The target is an HNH endonuclease from Caloramator.

Target sequence: MFIDPKFKIALKCKECGKFKVFDIDLFKEKLGSFHCDCKNNILNYGIKGANIILEADCVFCNKKHRLKFKVRDIIEKPLKIINCPFTDFEIIFAGKNNSVDDIISKYESDMIELLKLLGFDIQVNLRRF

Starting minibinder sequence: QKFREIHKEAKKELKEIKKEVSEKLGNSPKLDKKFEEVLKAMDKIFEKFGKLRKKKKKKDDDDDEQFERMFKGDLLQLIFEFRLFVRKEIKKQ

Folding the sequences together gives this model.
């Protein structure tokens, strides 16, 4: 069985509200920083032993989280959903193939439906597309 | 019971955000208008979930927990939308 160290990771930018999707290859880079088009630093990651450490701003609790996971738990699953430790809502999506793109599309569709029902002027904060 | 507490806590958080913004950046009619808009939206969501619970006619604890999570999630999304509005207004200055 071959281990593929490549995966996508996605989260919302706290400053612009858009989901941003990044590609990570753990064999190429053991450290990384990702920025939104708006220049905000959205996500930092680092490998320490068999663990990956993620540092990201949370859009729900408005705090910065430093979260540790086993690398195996991320790269061996089609989708890993990471929750805010304070609110227990989904903040980070990591996965293979189209799994991350698919869940983001559903999340954005649900948000648009909510805002339409409430009569908000929709400034759509969809993916960076 | 729990829906009322969730509703009250979300409104309290929104009020605290507005207070903090007003103290640091001053009041503005745009800020007041958006704040009231979000408050009204929180009330609409509360009413919507109240009606949905009545139509189910079942008092299953598992169903209530799912409705509570959906309700809280929608309220947190509204709080985030208010924070986004504030950040955008700051950038215009």

All structures and binding outcomes here are computed estimates, and none has been measured.

## Round 1: positions 38 and 78

Is a binder with V38->I and L78->R predicted to be stronger than the starting design, our first reference? No, weaker. L78, on the binder's third helix, rests against target L118 and F120, while V38 on its second helix grazes F120. The variant has no reliable bound structure. Arginine probably suits this greasy patch poorly, though the two edits cannot be separated.

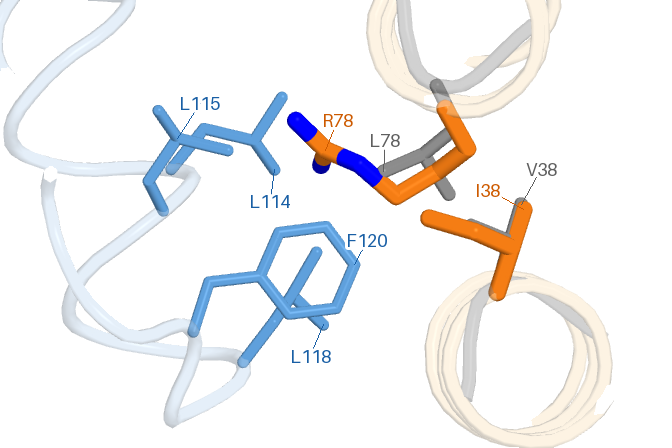
L78->R and V38->I overlaid on the reference pose near target L118 and F120, with old side chains gray, new ones orange and target residues blue. Throughout, dashed lines are the polar contacts of just the one model drawn; the description keeps to bonds found in a majority of the models.

## Round 2: positions 83 and 87

If we swap in R83->K and R87->Y, is the binder expected to hold on any differently? Yes, it loses hold. Binder R83 lies against target N62. Further along the third helix, R87 forms a salt bridge with target E15 and hydrogen bonds with N62 and the K14 backbone. Tyrosine cannot supply that charge, and lysine shortens the reach at 83, either of which might explain why the variant's placement is uncertain.

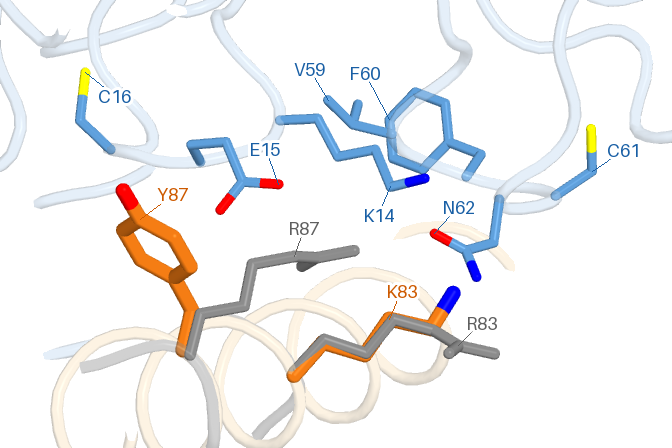
R87->Y and R83->K overlaid on the reference pose beside target K14, E15 and N62.

## Round 3: positions 45, 72 and 87

What is the predicted effect on binding of I45->A, K72->R and R87->E? Decline. Binder I45 meets target L118, and binder K72 leans on target F89. No dependable complex emerges with the edits. Alanine removes hydrophobic bulk, and glutamate at 87 would face the like-charged target E15, so there is more than one plausible cause.

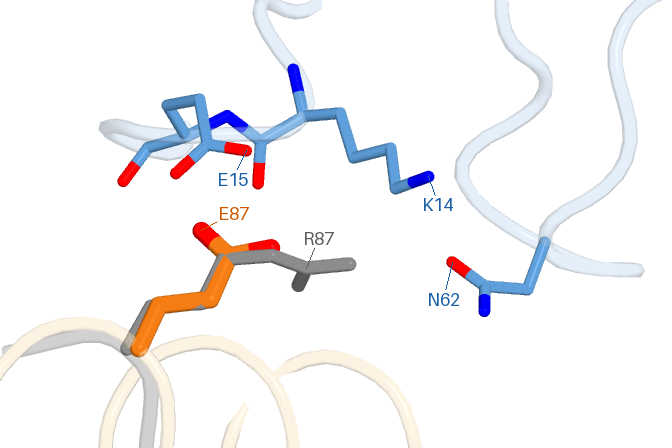
R87->E overlaid on the reference pose beside target K14, E15 and N62.

## Round 4: positions 72 and 80

Do K72->Q and F80->Y give a tighter modelled hold? Seemingly not; the grip loosens. Binder F80 sits among target K12, G17 and V59, and the variant cannot be placed with confidence. Tyrosine's hydroxyl may be unwelcome in that space, but glutamine at 72 could also disturb the contact with target F89.

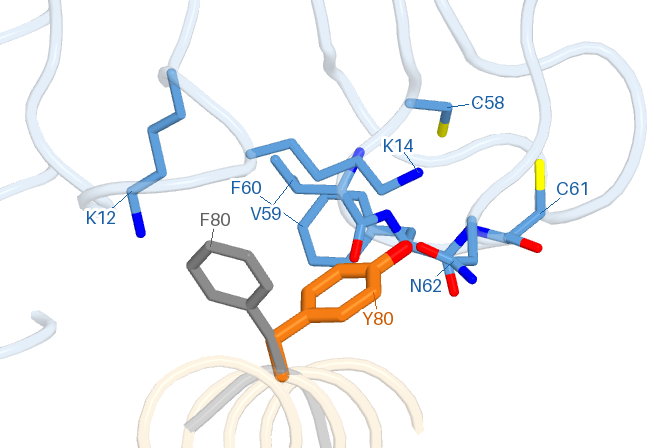
F80->Y overlaid on the reference pose near target K12, K14 and V59.

## Round 5: positions 45 and 47

How do I45->L and E47->K rate for predicted binding? Beneficial, most likely, and both enter the reference. On the second helix, leucine at 45 meets target L118 just as isoleucine does, while neither residue at 47 steadily touches the target. The contacts do not explain the gain, although leucine generally favors a helix more than isoleucine does.

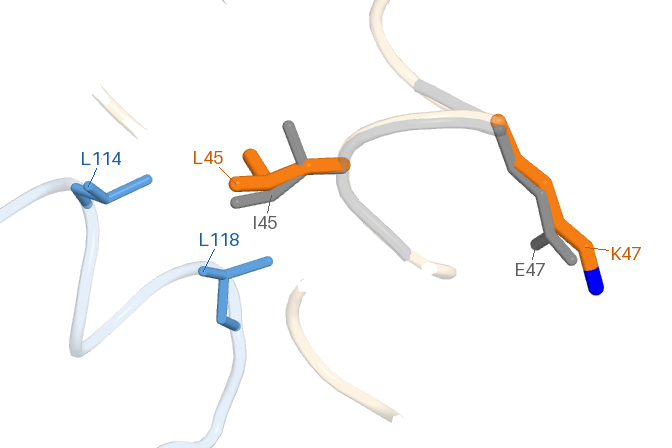
I45->L and E47->K, shown with target L114 and L118.

## Round 6: positions 74, 80 and 84

What happens to predicted affinity with D74->N, F80->W and L84->F? It falls sharply. In the reference, binder D74 touches target L114, F80 fits against target K12, K14, G17 and V59, and L84 covers target C16 and G17. The variant finds no convincing position. Enlarging two side chains a helical turn apart may crowd the surface around G17.

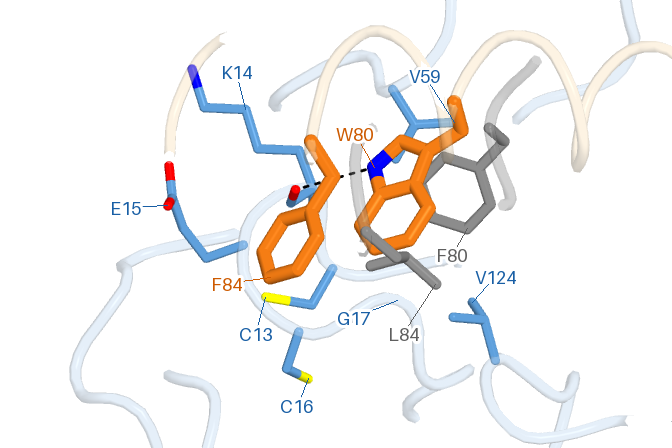
F80->W and L84->F near target K14, C16, G17 and V59.

## Round 7: positions 44 and 80

Is the variant with K44->D and F80->E a stronger binder in the prediction? No, it is much weaker. Binder K44 lies along target L118 and hydrogen bonds to its backbone, which short, acidic aspartate is ill equipped to do. Glutamate at 80 puts a charge where a ring meets target V59. Either could account for the lack of a trustworthy complex.

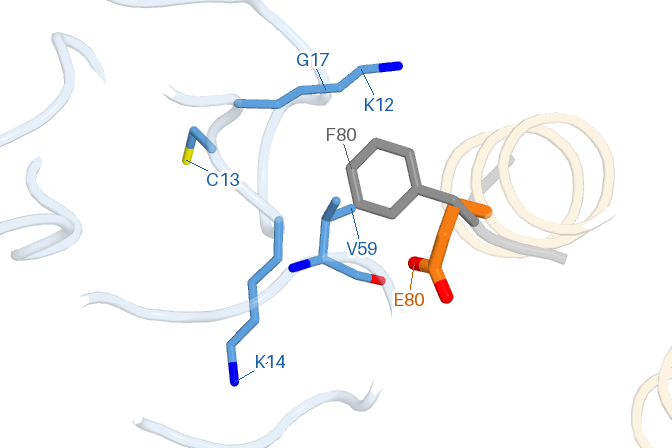
F80->E beside target K12, K14, G17 and V59.

## Round 8: positions 38, 69 and 74

Do V38->L, R69->G and D74->N change the modelled hold? Yes, the binder loses much of it. Binder R69 grips a target loop, hydrogen bonding to the D88 backbone, pairing with E90 and lying against F89. Glycine has no side chain for any of this and tends to loosen helices. That makes it a likely cause of the unresolved binding position, though the edits facing target F120 and L114 may contribute.

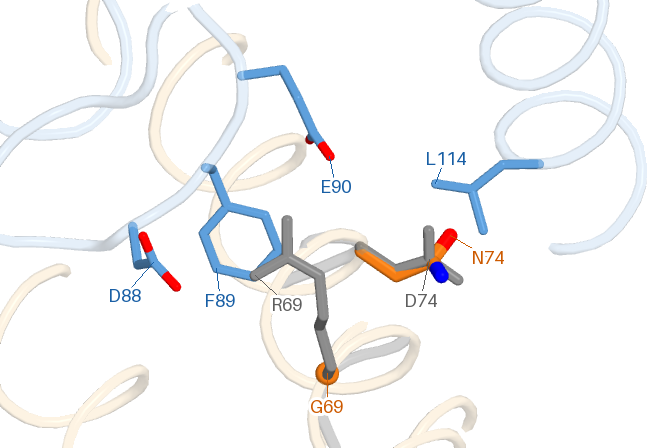
R69->G and D74->N overlaid on the reference pose near target D88, F89, E90 and L114.

## Round 9: positions 77 and 88

What verdict describes predicted binding after Q77->N and K88->Q? Improvement, so both are carried forward. Binder Q77 hydrogen bonds to target K12 and touches M111 and L114, whereas the shorter asparagine keeps only M111. Binder position 88 trades a faint contact with target V124 for one with C16, and binder V38 slips off target F120. These changes offer no clear reason for the gain.

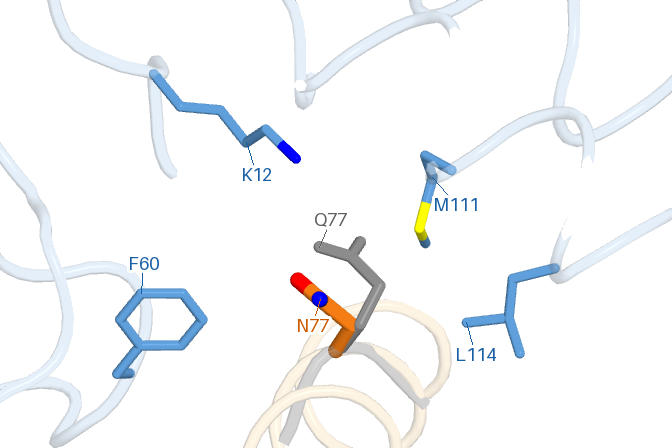
Q77->N among target K12, F60, M111 and L114.

## Round 10: positions 45 and 83

Is the binder expected to hold more tightly with L45->R and R83->P? Seemingly not; its grip loosens greatly, and no credible complex forms. Binder L45 now nestles against target L114 and L118, an awkward place for a charge. Proline removes the long side chain beside target N62 and can kink the third helix. Both are plausible liabilities.

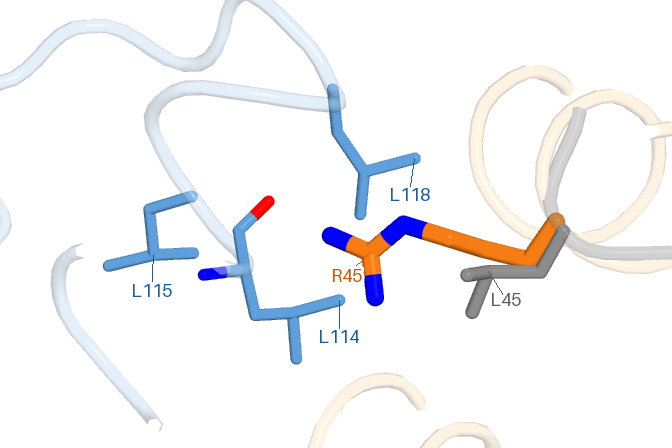
L45->R overlaid on the reference pose near target L114, L115 and L118.

## Round 11: positions 37 and 91

How do E37->D and K91->L rate in the binding prediction? Harmful, most likely. Binder E37 skims target F120 and D121, and aspartate still skims F120. Binder K91 brushes target E15 and C38, while leucine makes no lasting contact. Losing a positive charge near E15 may matter, but such faint contacts explain little.

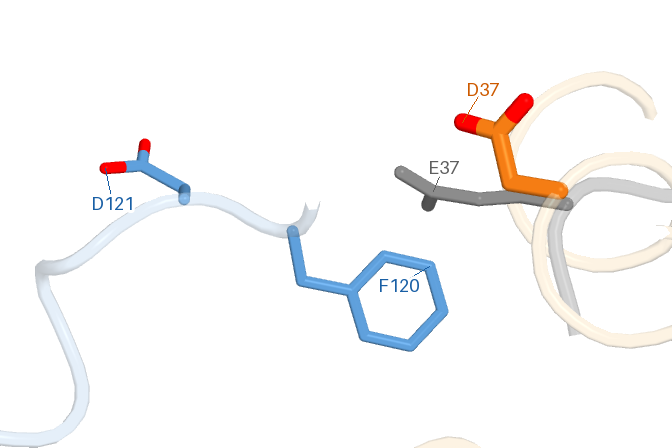
E37->D beside target F120 and D121.

## Round 12: positions 76 and 78

Where does computed affinity go with L76->W and L78->M? It falls. Binder L76 fits among target F60, T87 and F89, but tryptophan loses T87. Methionine at 78 keeps target L118 and exchanges F120 for L114 and L117. The binder shifts, so that target L118 meets binder K34 and V38 instead of A41, K44 and L45. Hydrophobic character alone seems insufficient here, and shape probably matters too.

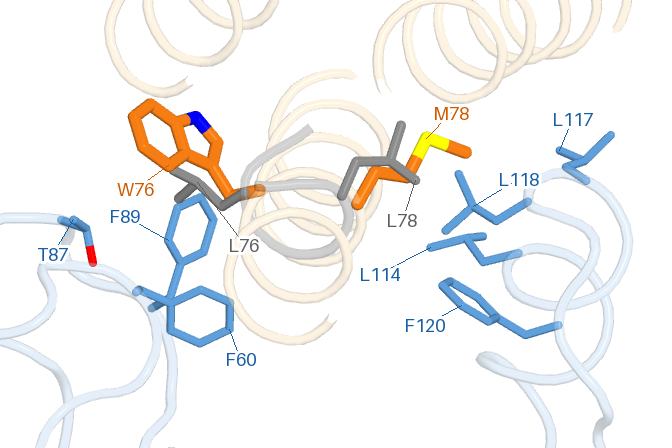
L76->W and L78->M among target F60, T87, F89, L114, L117 and L118.

## Round 13: positions 69 and 87

Do R69->S and R87->N make a stronger predicted binder? No, a far weaker one, without a well-defined bound position. Binder R69 forms salt bridges with target D88 and E90, and R87 does so with target E15. Serine and asparagine can hydrogen bond, but they are short and neutral, so the loss probably reflects missing reach and charge at one or both sites.

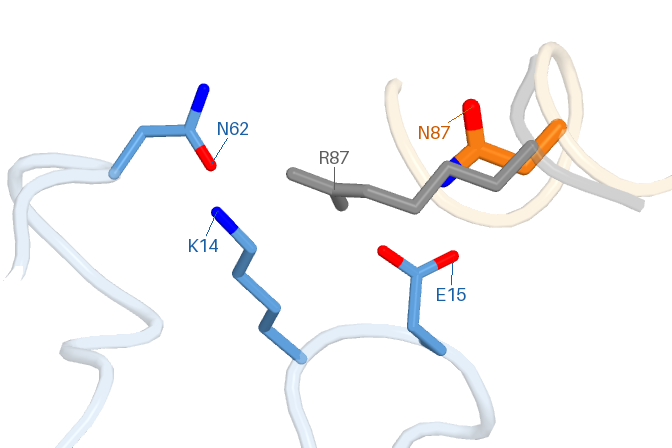
R87->N beside target K14, E15 and N62.

## Round 14: positions 37 and 83

With E37->D and R83->I, is the modelled hold any different? Yes, it weakens greatly, and the binder's placement becomes uncertain. Binder E37 only grazes the target, and E37->D still allows a defined complex in round 11. Suspicion therefore leans toward isoleucine at 83, which offers a short, branched, nonpolar side chain to the polar target N62.

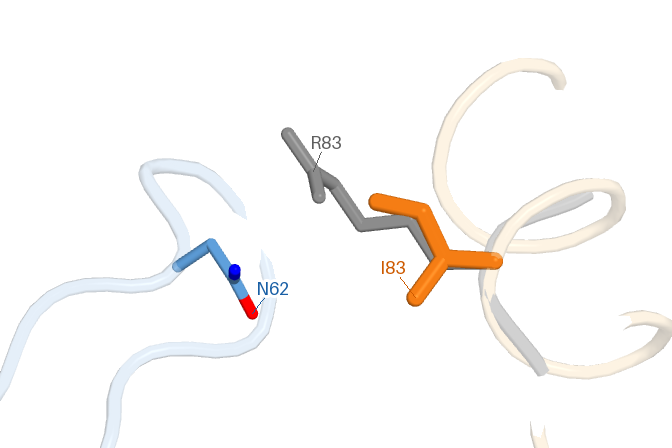
R83->I overlaid on the reference pose beside target N62.

## Round 15: positions 65, 78 and 81

What do E65->R, L78->I and E81->W do to predicted binding? Improvement, and a large one, so all three join the reference. Binder E81 only brushes target N125 and R128, whereas tryptophan settles against M111, L115 and F120. Isoleucine at 78 keeps target L118 but gives up F120, which binder V38 touches again. Position 65 has no steady contact either way. Covering the hydrophobic patch with a broad ring is the likeliest explanation, although W81 is not tested alone.

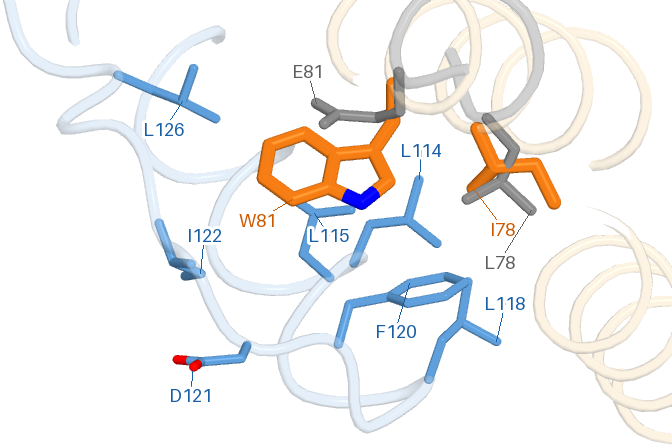
E81->W and L78->I near target L114, L115, L118 and F120.

## Round 16: positions 13, 83 and 87

Do E13->M, R83->I and R87->Q tighten the predicted grip? Seemingly not; it loosens severely, leaving no reliable complex. Binder E13, on the first helix, only glances off target F60. The other edits probably matter more, since they remove both arginines beside target N62, and glutamine cannot replace the salt bridge to target E15.

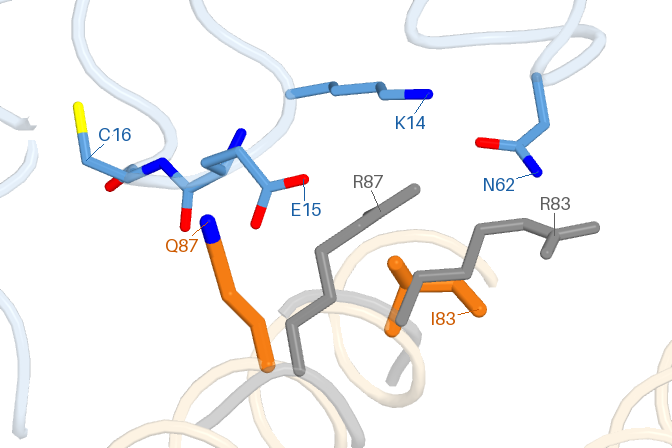
R87->Q and R83->I overlaid on the reference pose near target K14, E15 and N62.

## Round 17: positions 23 and 87

How do E23->K and R87->K rate for expected binding? Neutral, most likely, and the reference stays unchanged. Binder position 23 has no regular target contact before or after. Lysine at 87 keeps the salt bridge to target E15 and the hydrogen bond to the K14 backbone. The bond to target N62 disappears, as does binder F80's contact with target K12, with little apparent cost. This suggests that a long, positive side chain is the main requirement at 87.

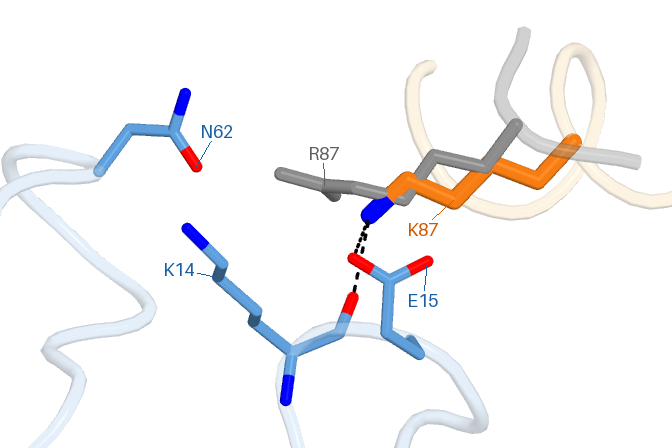
R87->K beside target K14, E15 and N62.

## Round 18: positions 74 and 80

What becomes of predicted affinity with D74->A and F80->W? It drops steeply. Alanine at 74 still touches target L114. Tryptophan at 80 keeps target G17 and V59 but leaves K12 and K14 for L126. Binder V38 also loses target F120, and binder K44 loses its hydrogen bond to the target L117 backbone. The larger ring may seat the binder less well, though removing the aspartate could contribute.

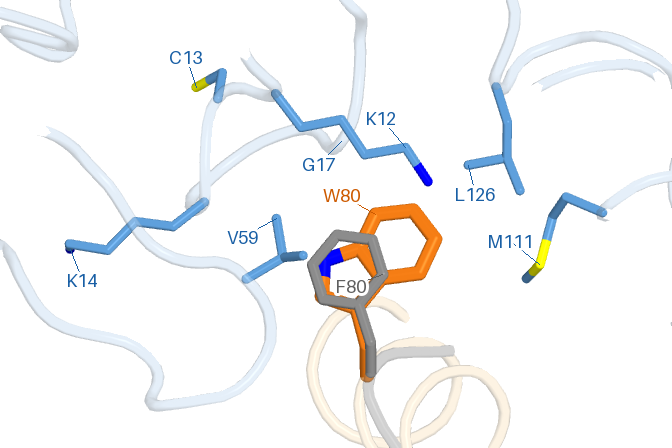
F80->W among target K12, K14, G17, V59 and L126.

## Round 19: positions 37, 76 and 84

Is the variant with E37->L, L76->M and L84->M predicted to bind more strongly? No, far more weakly, and its position on the target is unresolved. Binder E37 only skims target F120, but L76 rests among target F60, T87 and F89, and L84 covers target C16 and G17. Flexible methionines may fit these spots less snugly than leucines, though no single edit can be blamed.

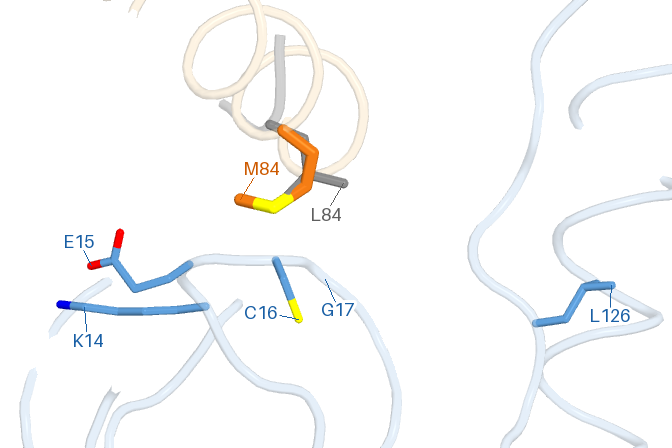
L84->M near target E15, C16 and G17.

## What the target wants

The best design overall is the reference from round 15, carrying I45->L, E47->K, E65->R, Q77->N, L78->I, E81->W and K88->Q. It is predicted to bind far better than the start, with a confidently modelled interface.

Its sequence: QKFREIHKEAKKELKEIKKEVSEKLGNSPKLDKKFEEVLKAMDKLFKKFGKLRKKKKKKDDDDDRQFERMFKGDLLNIIFWFRLFVRQEIKKQ

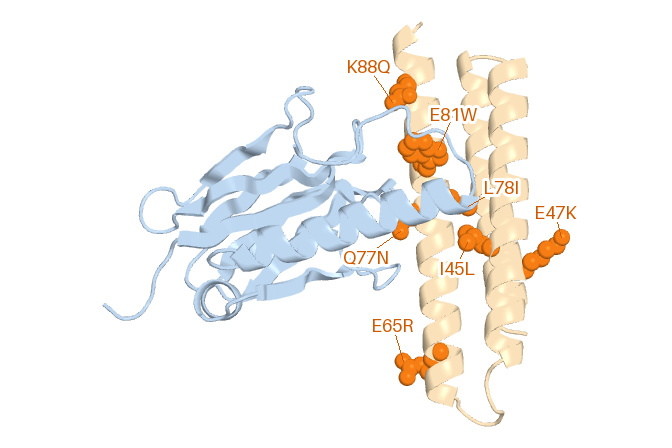
The whole final complex, with the target pale blue, the binder pale orange and side chains that differ from the start as orange spheres.

The predictions favor hydrophobic cover for target M111, L114, L115, L118 and F120. Binder V38, A41 and L45 supply it from the second helix, and I78 and the broad ring of W81 from the third, with K44, K48, D74 and N77 bordering them. Elsewhere on the third helix, the favored shapes are leucine at 76 against target F60, T87 and F89, phenylalanine at 80 against G17 and V59, and leucine at 84 over C16 and G17.

They also favor long, positive side chains around this core: arginine at 69 for target D88 and E90, lysine at 72 along F89, arginine at 83 beside N62, and arginine or lysine at 87 for E15 and the K14 backbone.

Because every round combines edits, the warnings are inferences. The predictions argue against charge at binder positions 45, 78 and 80, larger rings at 76, 80 and 84, methionine in place of the interface leucines, proline or glycine in the third helix, replacing R83, and losing the positive charge at 69 or 87.